The target was translation initiation factor IF-1 from Candidatus Absconditabacteria.

Target sequence: MSNQDAIVVEGVVEKILGGGDYQIKIDDMDMVVKAYASGKIKKNNIKIIEGDRVQVELNEYDPQKGRIIYRSNISK

Starting nanobody, numbered sequentially like the target: QVQLVESGGGLVQPGRSLRLSCAASGYISSNAVRAWYRQAPGKQRELVASIFSGGSTLYADSVKGRFTISRDNGKNTVYLQMNSLKPEDTAVYYCNVKHRPYWGQGTQVTVSS

Structure prediction before any mutation:
Amino acid sequence: MSNQDAIVVEGVVEKILGGGDYQIKIDDMDMVVKAYASGKIKKNNIKIIEGDRVQVELNEYDPQKGRIIYRSNISK
Amino acid sequence: QVQLVESGGGLVQPGRSLRLSCAASGYISSNAVRAWYRQAPGKQRELVASIFSGGSTLYADSVKGRFTISRDNGKNTVYLQMNSLKPEDTAVYYCNVKHRPYWGQGTQVTVSS
């Protein structure tokens, strides 16, 4: 799954939505993406909170949905 | 083996238009995700526009309203129509397609008086 050449964008976690979903504001694009944490994020017990910077793999059919594949150590 | 060839760049005055083309040699799915990126000297390559499998499009804020991405289902070709060009749009423009991590030579767009 992560080996696909998908469109990846960066952004900041704006809100934790519950149910495993996060609202991400995308850098340099006037858009918000609803994303869930990837299996790798969950397997490594990486907790995602508001303000975290993340990389989001966009859904190939609906760019307003995505999957968080990376969390940066540097917030903001 | 898919090769992507960008064309249509050039030197133009501010306010003018250009249409970029990206032709693929080899097979790609007609609905594969396609994207345009650009890279100005000294800067990182940035996403400009994308067209998704379902037909939805995505644009960087800096080009929204001025650029339009489209595809021709029968020709393995994606286009970028660039209107109201600004000096800030000066860059080498590259196309990309799903499942291909490599880049072609790109096409130079220079917007200057």

All structures and outcomes here were computed, and none was measured in an experiment.

In trial 1, the predicted consequence of S56D+K98G for complex formation was a loss, and the variant could not be placed reliably. In the starting design, which remained the parent, S56 in CDR2 lay against target P63 and K98 in CDR3 formed a salt bridge with target E60. Removing that bridge while adding a negative charge may have been costly near this acidic loop.

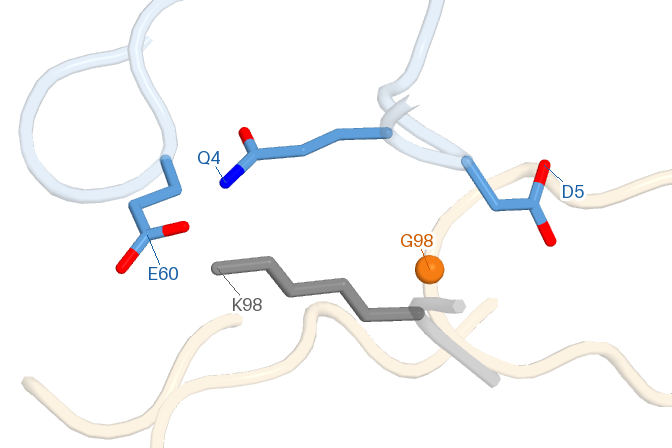
K98G overlaid on the parent's pose near target Q4, D5 and E60, with the old side chain gray, the new one orange and target residues blue. Throughout, dashed lines are the polar contacts of just the one model drawn; the description keeps to bonds found in a majority of the models.

Given V33P+S53P in trial 2, the binder was expected to bind about as well as the parent, which was retained. In CDR1, proline covered target I7 and E60 as valine had. P53 in CDR2 still met target Y61 but lost serine's backbone hydrogen bond to target E60, consistent with proline's lack of an amide hydrogen.

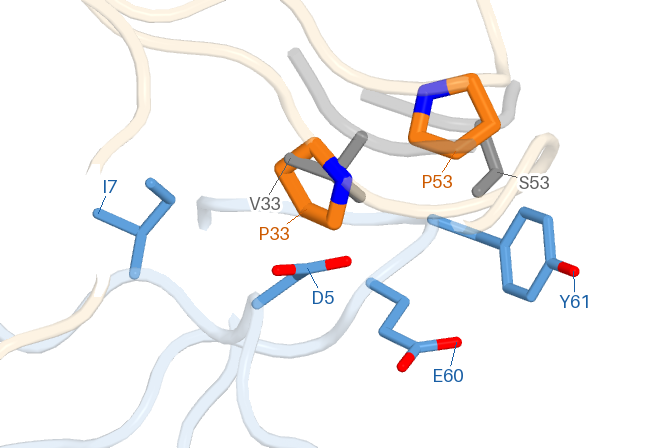
V33P+S53P beside target D5, I7, E60 and Y61.

Following S50G+Y59S in trial 3, the binder was predicted to bind more tightly, and it became the parent. Before and after, these CDR2 positions only grazed the target, 50 at I7 and 59 at M29. Elsewhere, binder A35 came to rest on target I7, and binder K98 lost its bridge to target E60. Smaller side chains may have let the binder settle differently around that isoleucine.

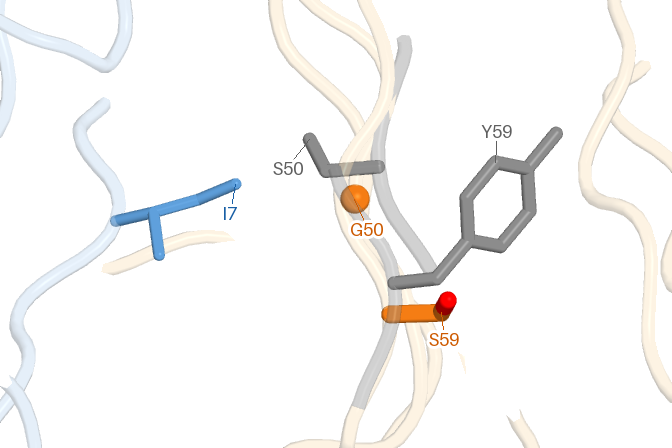
S50G+Y59S, shown with target I7.

In trial 4, S59Y+H99Y was computed to be unfavorable and was dropped. The restored Y59 brushed target M29, as serine had. In CDR3, H99 had been marginally in touch with target A6 and E57, whereas tyrosine just reached target D5. Such faint contacts did not explain the decline.

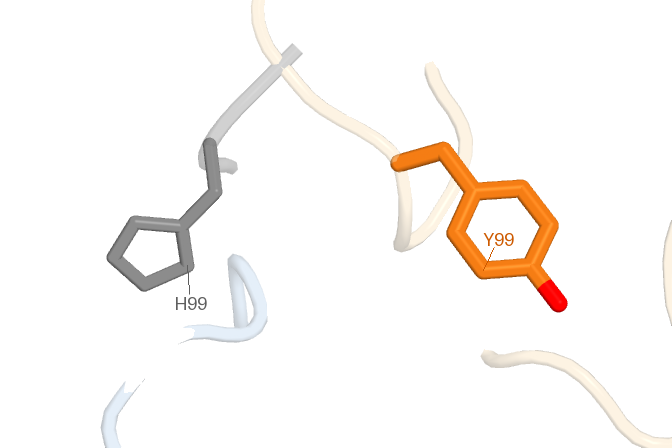
H99Y with the old binder overlaid on the new pose, where no target residue is close enough to be drawn.

In trial 5, modelled binding after A35G+S53Y deteriorated, so the parent stayed. Without its methyl group, position 35 in CDR1 kept little contact with target I7. Y53 retained the backbone bond to target E60 and the contact with target Y61, but gave up serine's additional hydrogen bond and packing with E60. Either loss could have loosened the fit.

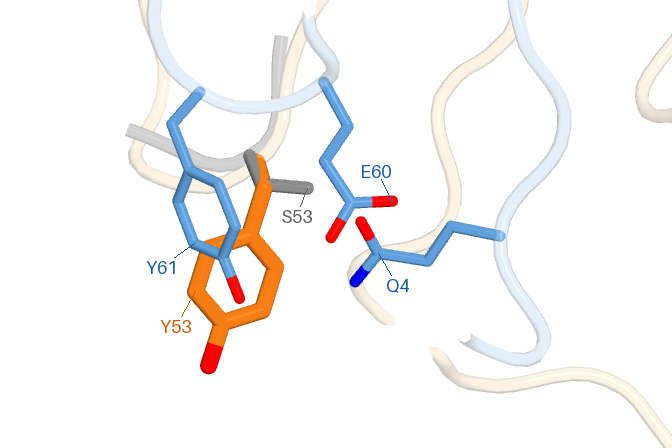
S53Y beside target Q4, E60 and Y61.

In trial 6, the predicted consequence of V33Y+R100T was a large loss, with no dependable pose, and the pair was discarded. V33 had sat against target I7 and E60, while R100 in CDR3 had no stable contact in this parent. An aromatic ring may have been too bulky for valine's place, although losing a positive charge near an acidic surface could also have mattered.

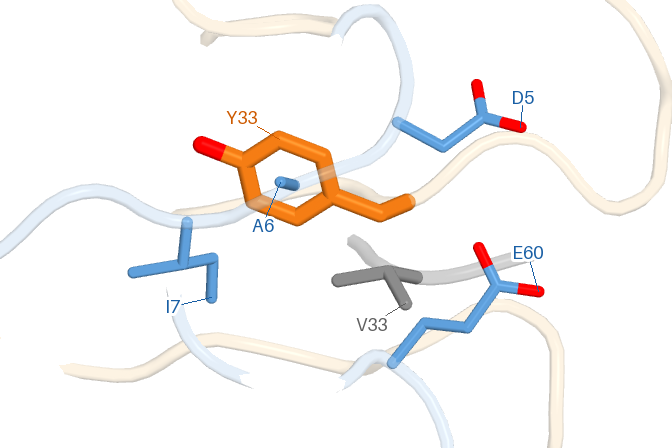
V33Y among target D5, A6, I7 and E60.

With F52I+H99R in trial 7, the binder was expected to bind far worse, and neither edit was kept. Its position on the target became uncertain. F52 in CDR2 had spanned target I7, L58, E60 and P63, whereas H99 only skimmed target A6 and E57. Branched isoleucine plausibly could not cover this largely nonpolar patch as a flat ring did, but arginine's share was unknown.

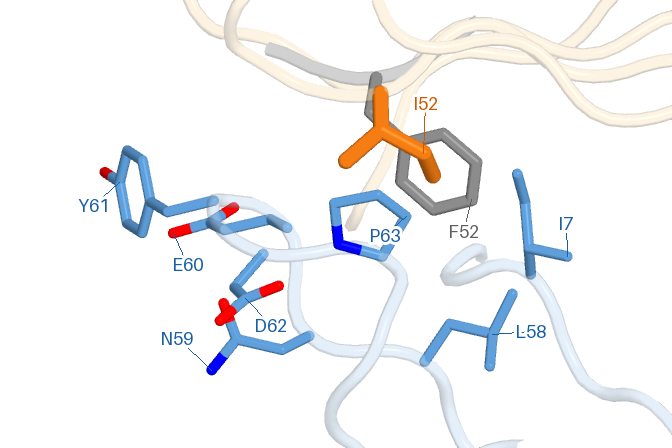
F52I facing target I7, L58, E60 and P63.

Following F52L+L58P in trial 8, the binder was predicted to bind much less tightly, with no trustworthy placement, and the parent stood. Leucine was another nonaromatic replacement for the broad F52 ring. Binder L58, also in CDR2, had lain against target M29 and M31. Proline there may have both removed hydrophobic contact with the methionines and strained the binder's backbone.

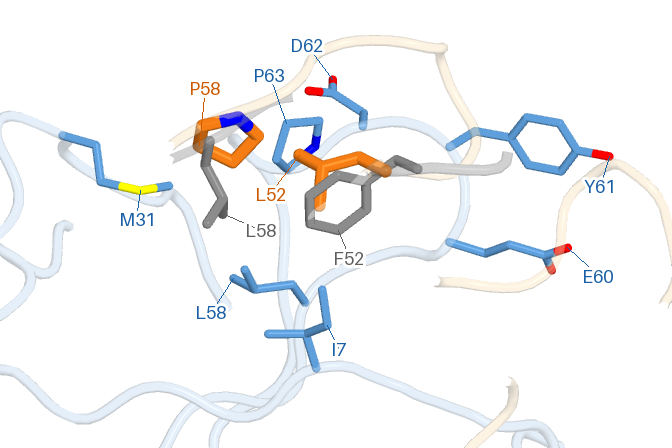
F52L+L58P overlaid on the parent's pose near target I7, M31, L58, E60 and P63.

In trial 9, V33Y+V97N was computed to be strongly unfavorable and was not adopted. Y33 hydrogen-bonded to the backbone of target A6 and pressed against A6 and I7, but left valine's contact with target E60 behind. N97 in CDR3 lost valine's slight touch on target D5 and A6, and framework L47 came away from target I7. The larger ring may have shifted the binder enough to outweigh its new bond.

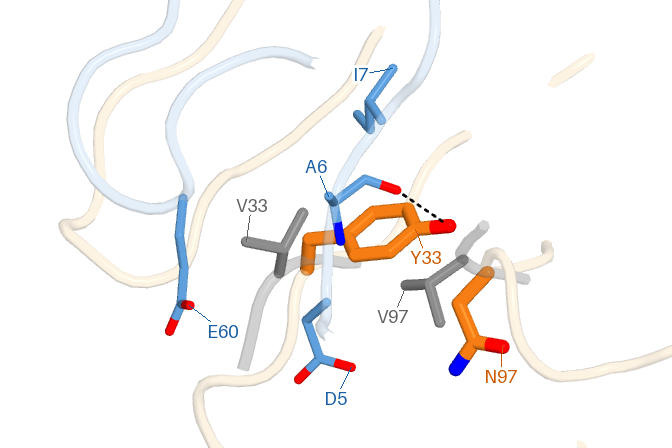
V33Y+V97N beside target D5, A6, I7 and E60.

In trial 10, modelled binding after V33N+G54V deteriorated sharply, no reliable pose emerged, and both edits were dropped. Asparagine put a polar amide where valine had met target I7 and E60, probably a poor match for the isoleucine. G54 in CDR2 had only skirted target E60 and Y61, and the effect of valine there could not be separated.

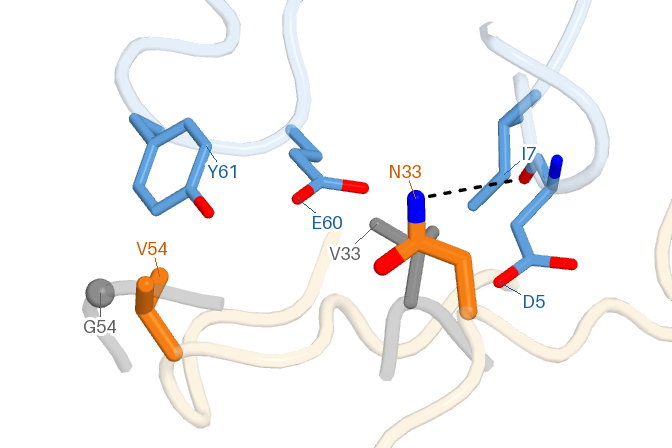
V33N+G54V near target D5, I7, E60 and Y61.

In trial 11, the predicted consequence of S53R+S56D was a gain, making this the parent. R53 kept the backbone bond to target E60 and the packing against E60 and Y61, and it exchanged serine's additional hydrogen bond for a salt bridge to E60. D56 still rested on target P63 but brought its negative charge close to target D62. The bridge was the likelier benefit, though the edits were not separated.

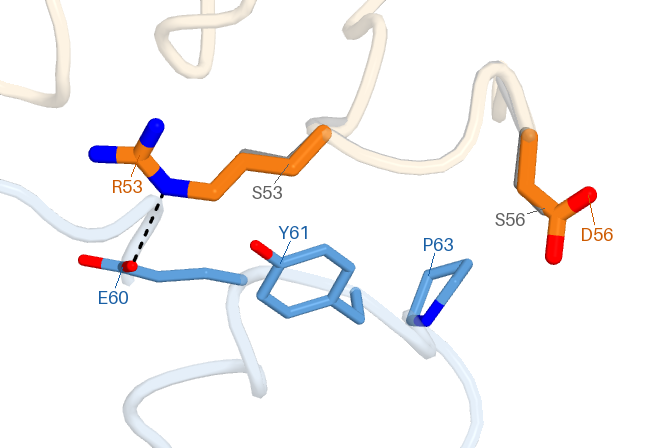
S53R+S56D beside target E60, Y61 and P63.

Given G50S+R53P in trial 12, the binder was expected to bind far worse and had no credible pose, so the parent was retained. Serine returned a side chain close to target I7, and proline removed the groups that had formed the salt bridge and backbone bond to target E60. S50 and P53 had been tolerated together in trial 2, suggesting that their cost depended on the surrounding residues.

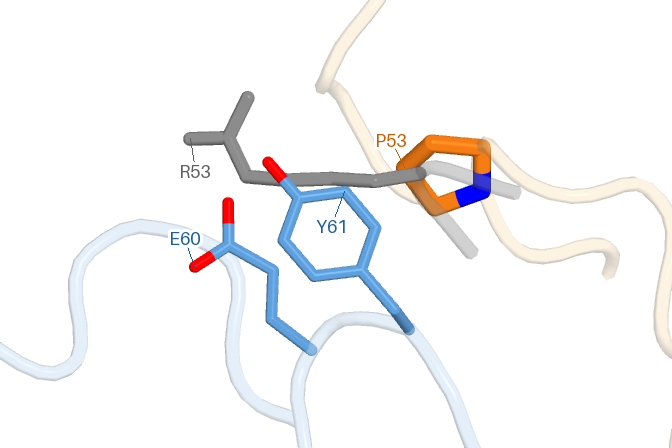
R53P next to target E60 and Y61.

Following R53K+D56F in trial 13, the binder was predicted to bind less tightly, and the pair was set aside. Lysine preserved arginine's contacts with target E60 and Y61, including the salt bridge. F56 removed the like-charge pairing and lay against target D62 as well as P63. The contacts looked no poorer and left the result unexplained.

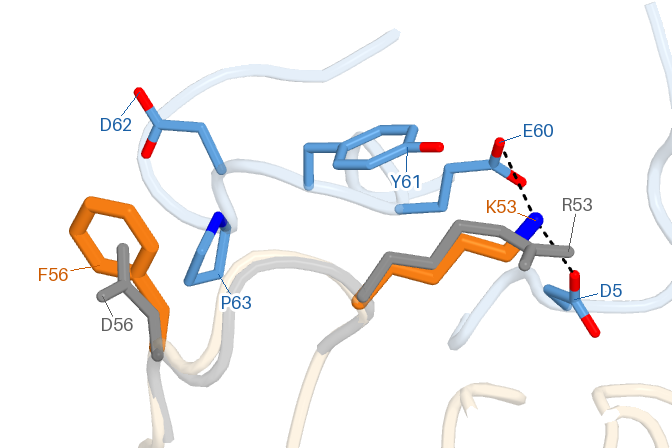
R53K+D56F among target D5, E60, Y61, D62 and P63.

In trial 14, D56F+K98S was computed to be unfavorable, leaving the parent unchanged. F56 again removed the charge near target D62 while staying on target P63. K98 had rested on target D5, whereas serine met target I7, and binder H99 gained a backbone bond to target Q4. Phenylalanine was common to this loss and the previous one, hinting that it suited position 56 poorly.

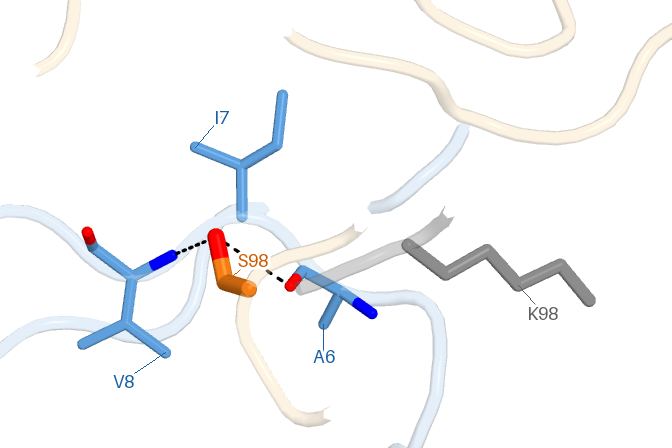
K98S with the old binder overlaid on the new pose, near target A6, I7 and V8.

In trial 15, modelled binding after A32S+K98G improved, and both edits were carried forward. Position 32 in CDR1 had no lasting contact with either side chain. G98 traded lysine's packing on target D5 for light contact along target Q4 to I7. Binder V97 settled onto target D5, binder H99 gained a backbone bond to target Q4, and framework D61 hydrogen-bonded to the backbone of target M29.

Glycine may have let CDR3 lie closer to the target's N-terminal segment. Unlike in trial 1, K98 had no salt bridge left to lose, which might explain the different result, although the accompanying edit also differed.

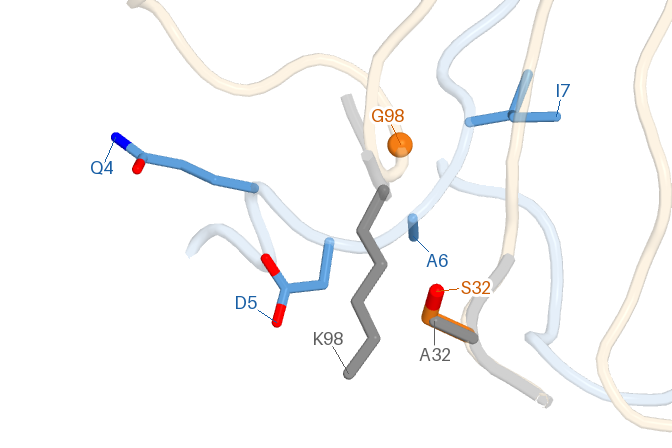
A32S+K98G, shown with target Q4, D5, A6 and I7.

In trial 16, the predicted consequence of F52Y+V97S was a large loss, with the pose left in doubt, and the parent stayed. Tyrosine kept the ring but added a hydroxyl where F52 had fitted against target I7, L58, E60 and P63, perhaps without room or a partner for it. Serine also replaced the valine that had just settled on target D5, so either edit could have been responsible.

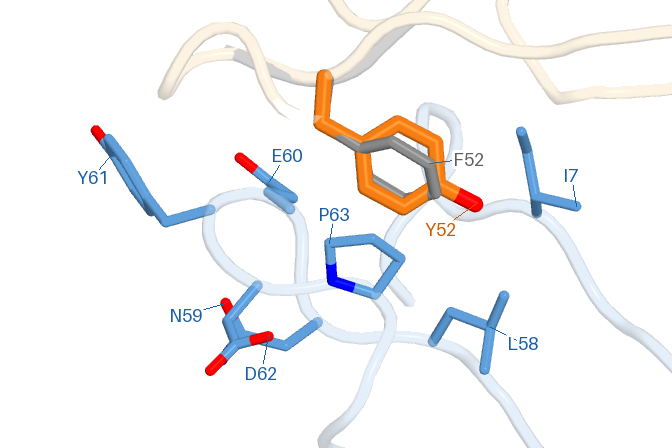
F52Y facing target I7, L58, E60 and P63.

With G54L+S59I in trial 17, the binder was expected to bind better, and it became the parent. Glycine had scarcely reached target E60 and Y61, whereas L54 packed against Y61. I59 stayed at the fringe of target M29, like serine. Added nonpolar contact with the tyrosine was the most apparent explanation, though leucine was not tested alone.

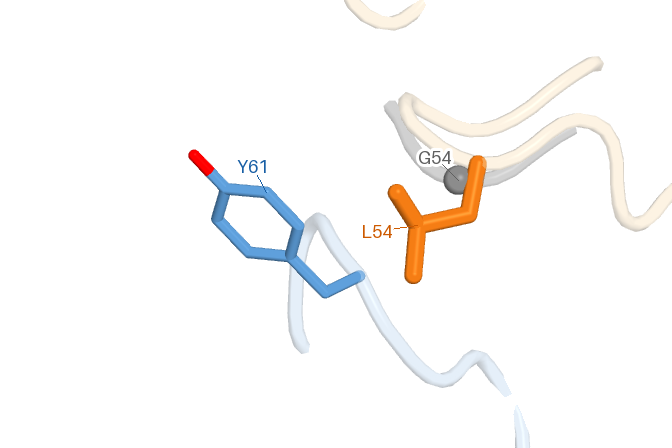
G54L beside target Y61.

Following G50R+L58V in trial 18, the binder was predicted to bind much less tightly, could not be positioned with confidence, and was not kept. Arginine introduced a long, charged side chain where glycine had lain near target I7, probably crowding a nonpolar spot. Valine shortened binder L58, which may have weakened its contact with target M29.

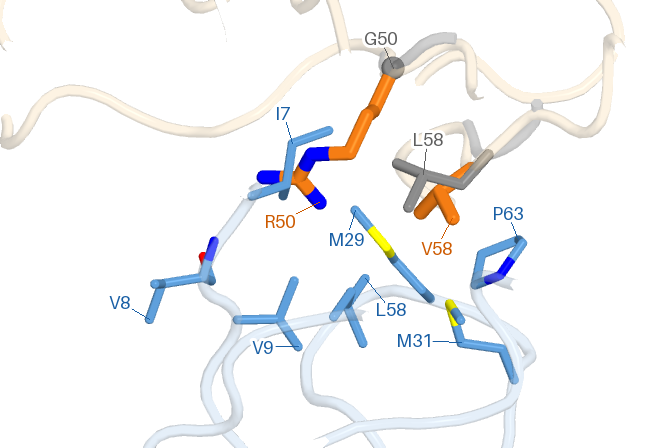
G50R+L58V overlaid on the parent's pose near target I7, V9, M29, M31 and L58.

The best design overall came from trial 17 and differed from the start by A32S+S50G+S53R+G54L+S56D+Y59I+K98G. It was predicted to bind far better than the starting nanobody, with a confidently modelled interface.

Final sequence: QVQLVESGGGLVQPGRSLRLSCAASGYISSNSVRAWYRQAPGKQRELVAGIFRLGDTLIADSVKGRFTISRDNGKNTVYLQMNSLKPEDTAVYYCNVGHRPYWGQGTQVTVSS

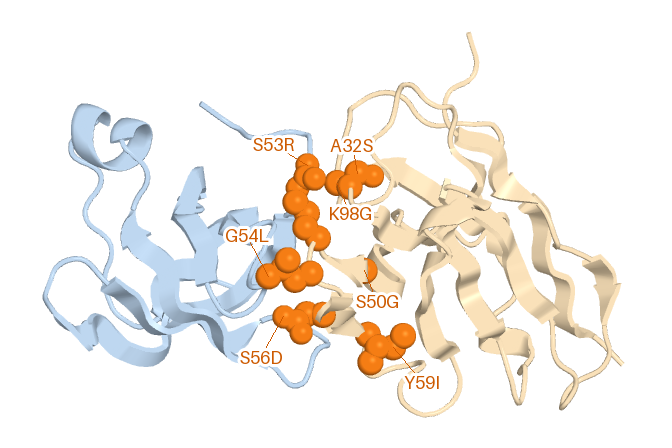
The whole final complex, with the target pale blue, the binder pale orange and the side chains that differ from the start as orange spheres.

Taken together, the predictions favored a close nonpolar fit around target I7, supplied by binder V33, A35, L47 and F52, with glycine nearby at 50. F52 also reached target L58, E60 and P63. On the target's E60–P63 loop, they favored binder R53 for a salt bridge and backbone bond to E60, and binder L54 against Y61. Binder D56 was accommodated on target P63 despite the neighboring negative charge.

At the target's D28–D30 loop, the favored design placed binder L47 and L58 on M29, used framework D61 for hydrogen bonds to the backbone, and paired framework K64 with D30. Along the target's N-terminal segment, the predictions favored a CDR3 with glycine at 98, V97 on target D5, H99 bonded to the backbone of target Q4 and A6, and R100 bonded to Q4 and bridged to D5, with binder P101 also resting on Q4.

The predictions argued against replacing binder F52, shortening binder A35 or L58, or putting tyrosine or asparagine at 33, arginine at 50 or phenylalanine at 56. Because every trial paired its edits, these preferences remained inferences rather than isolated effects.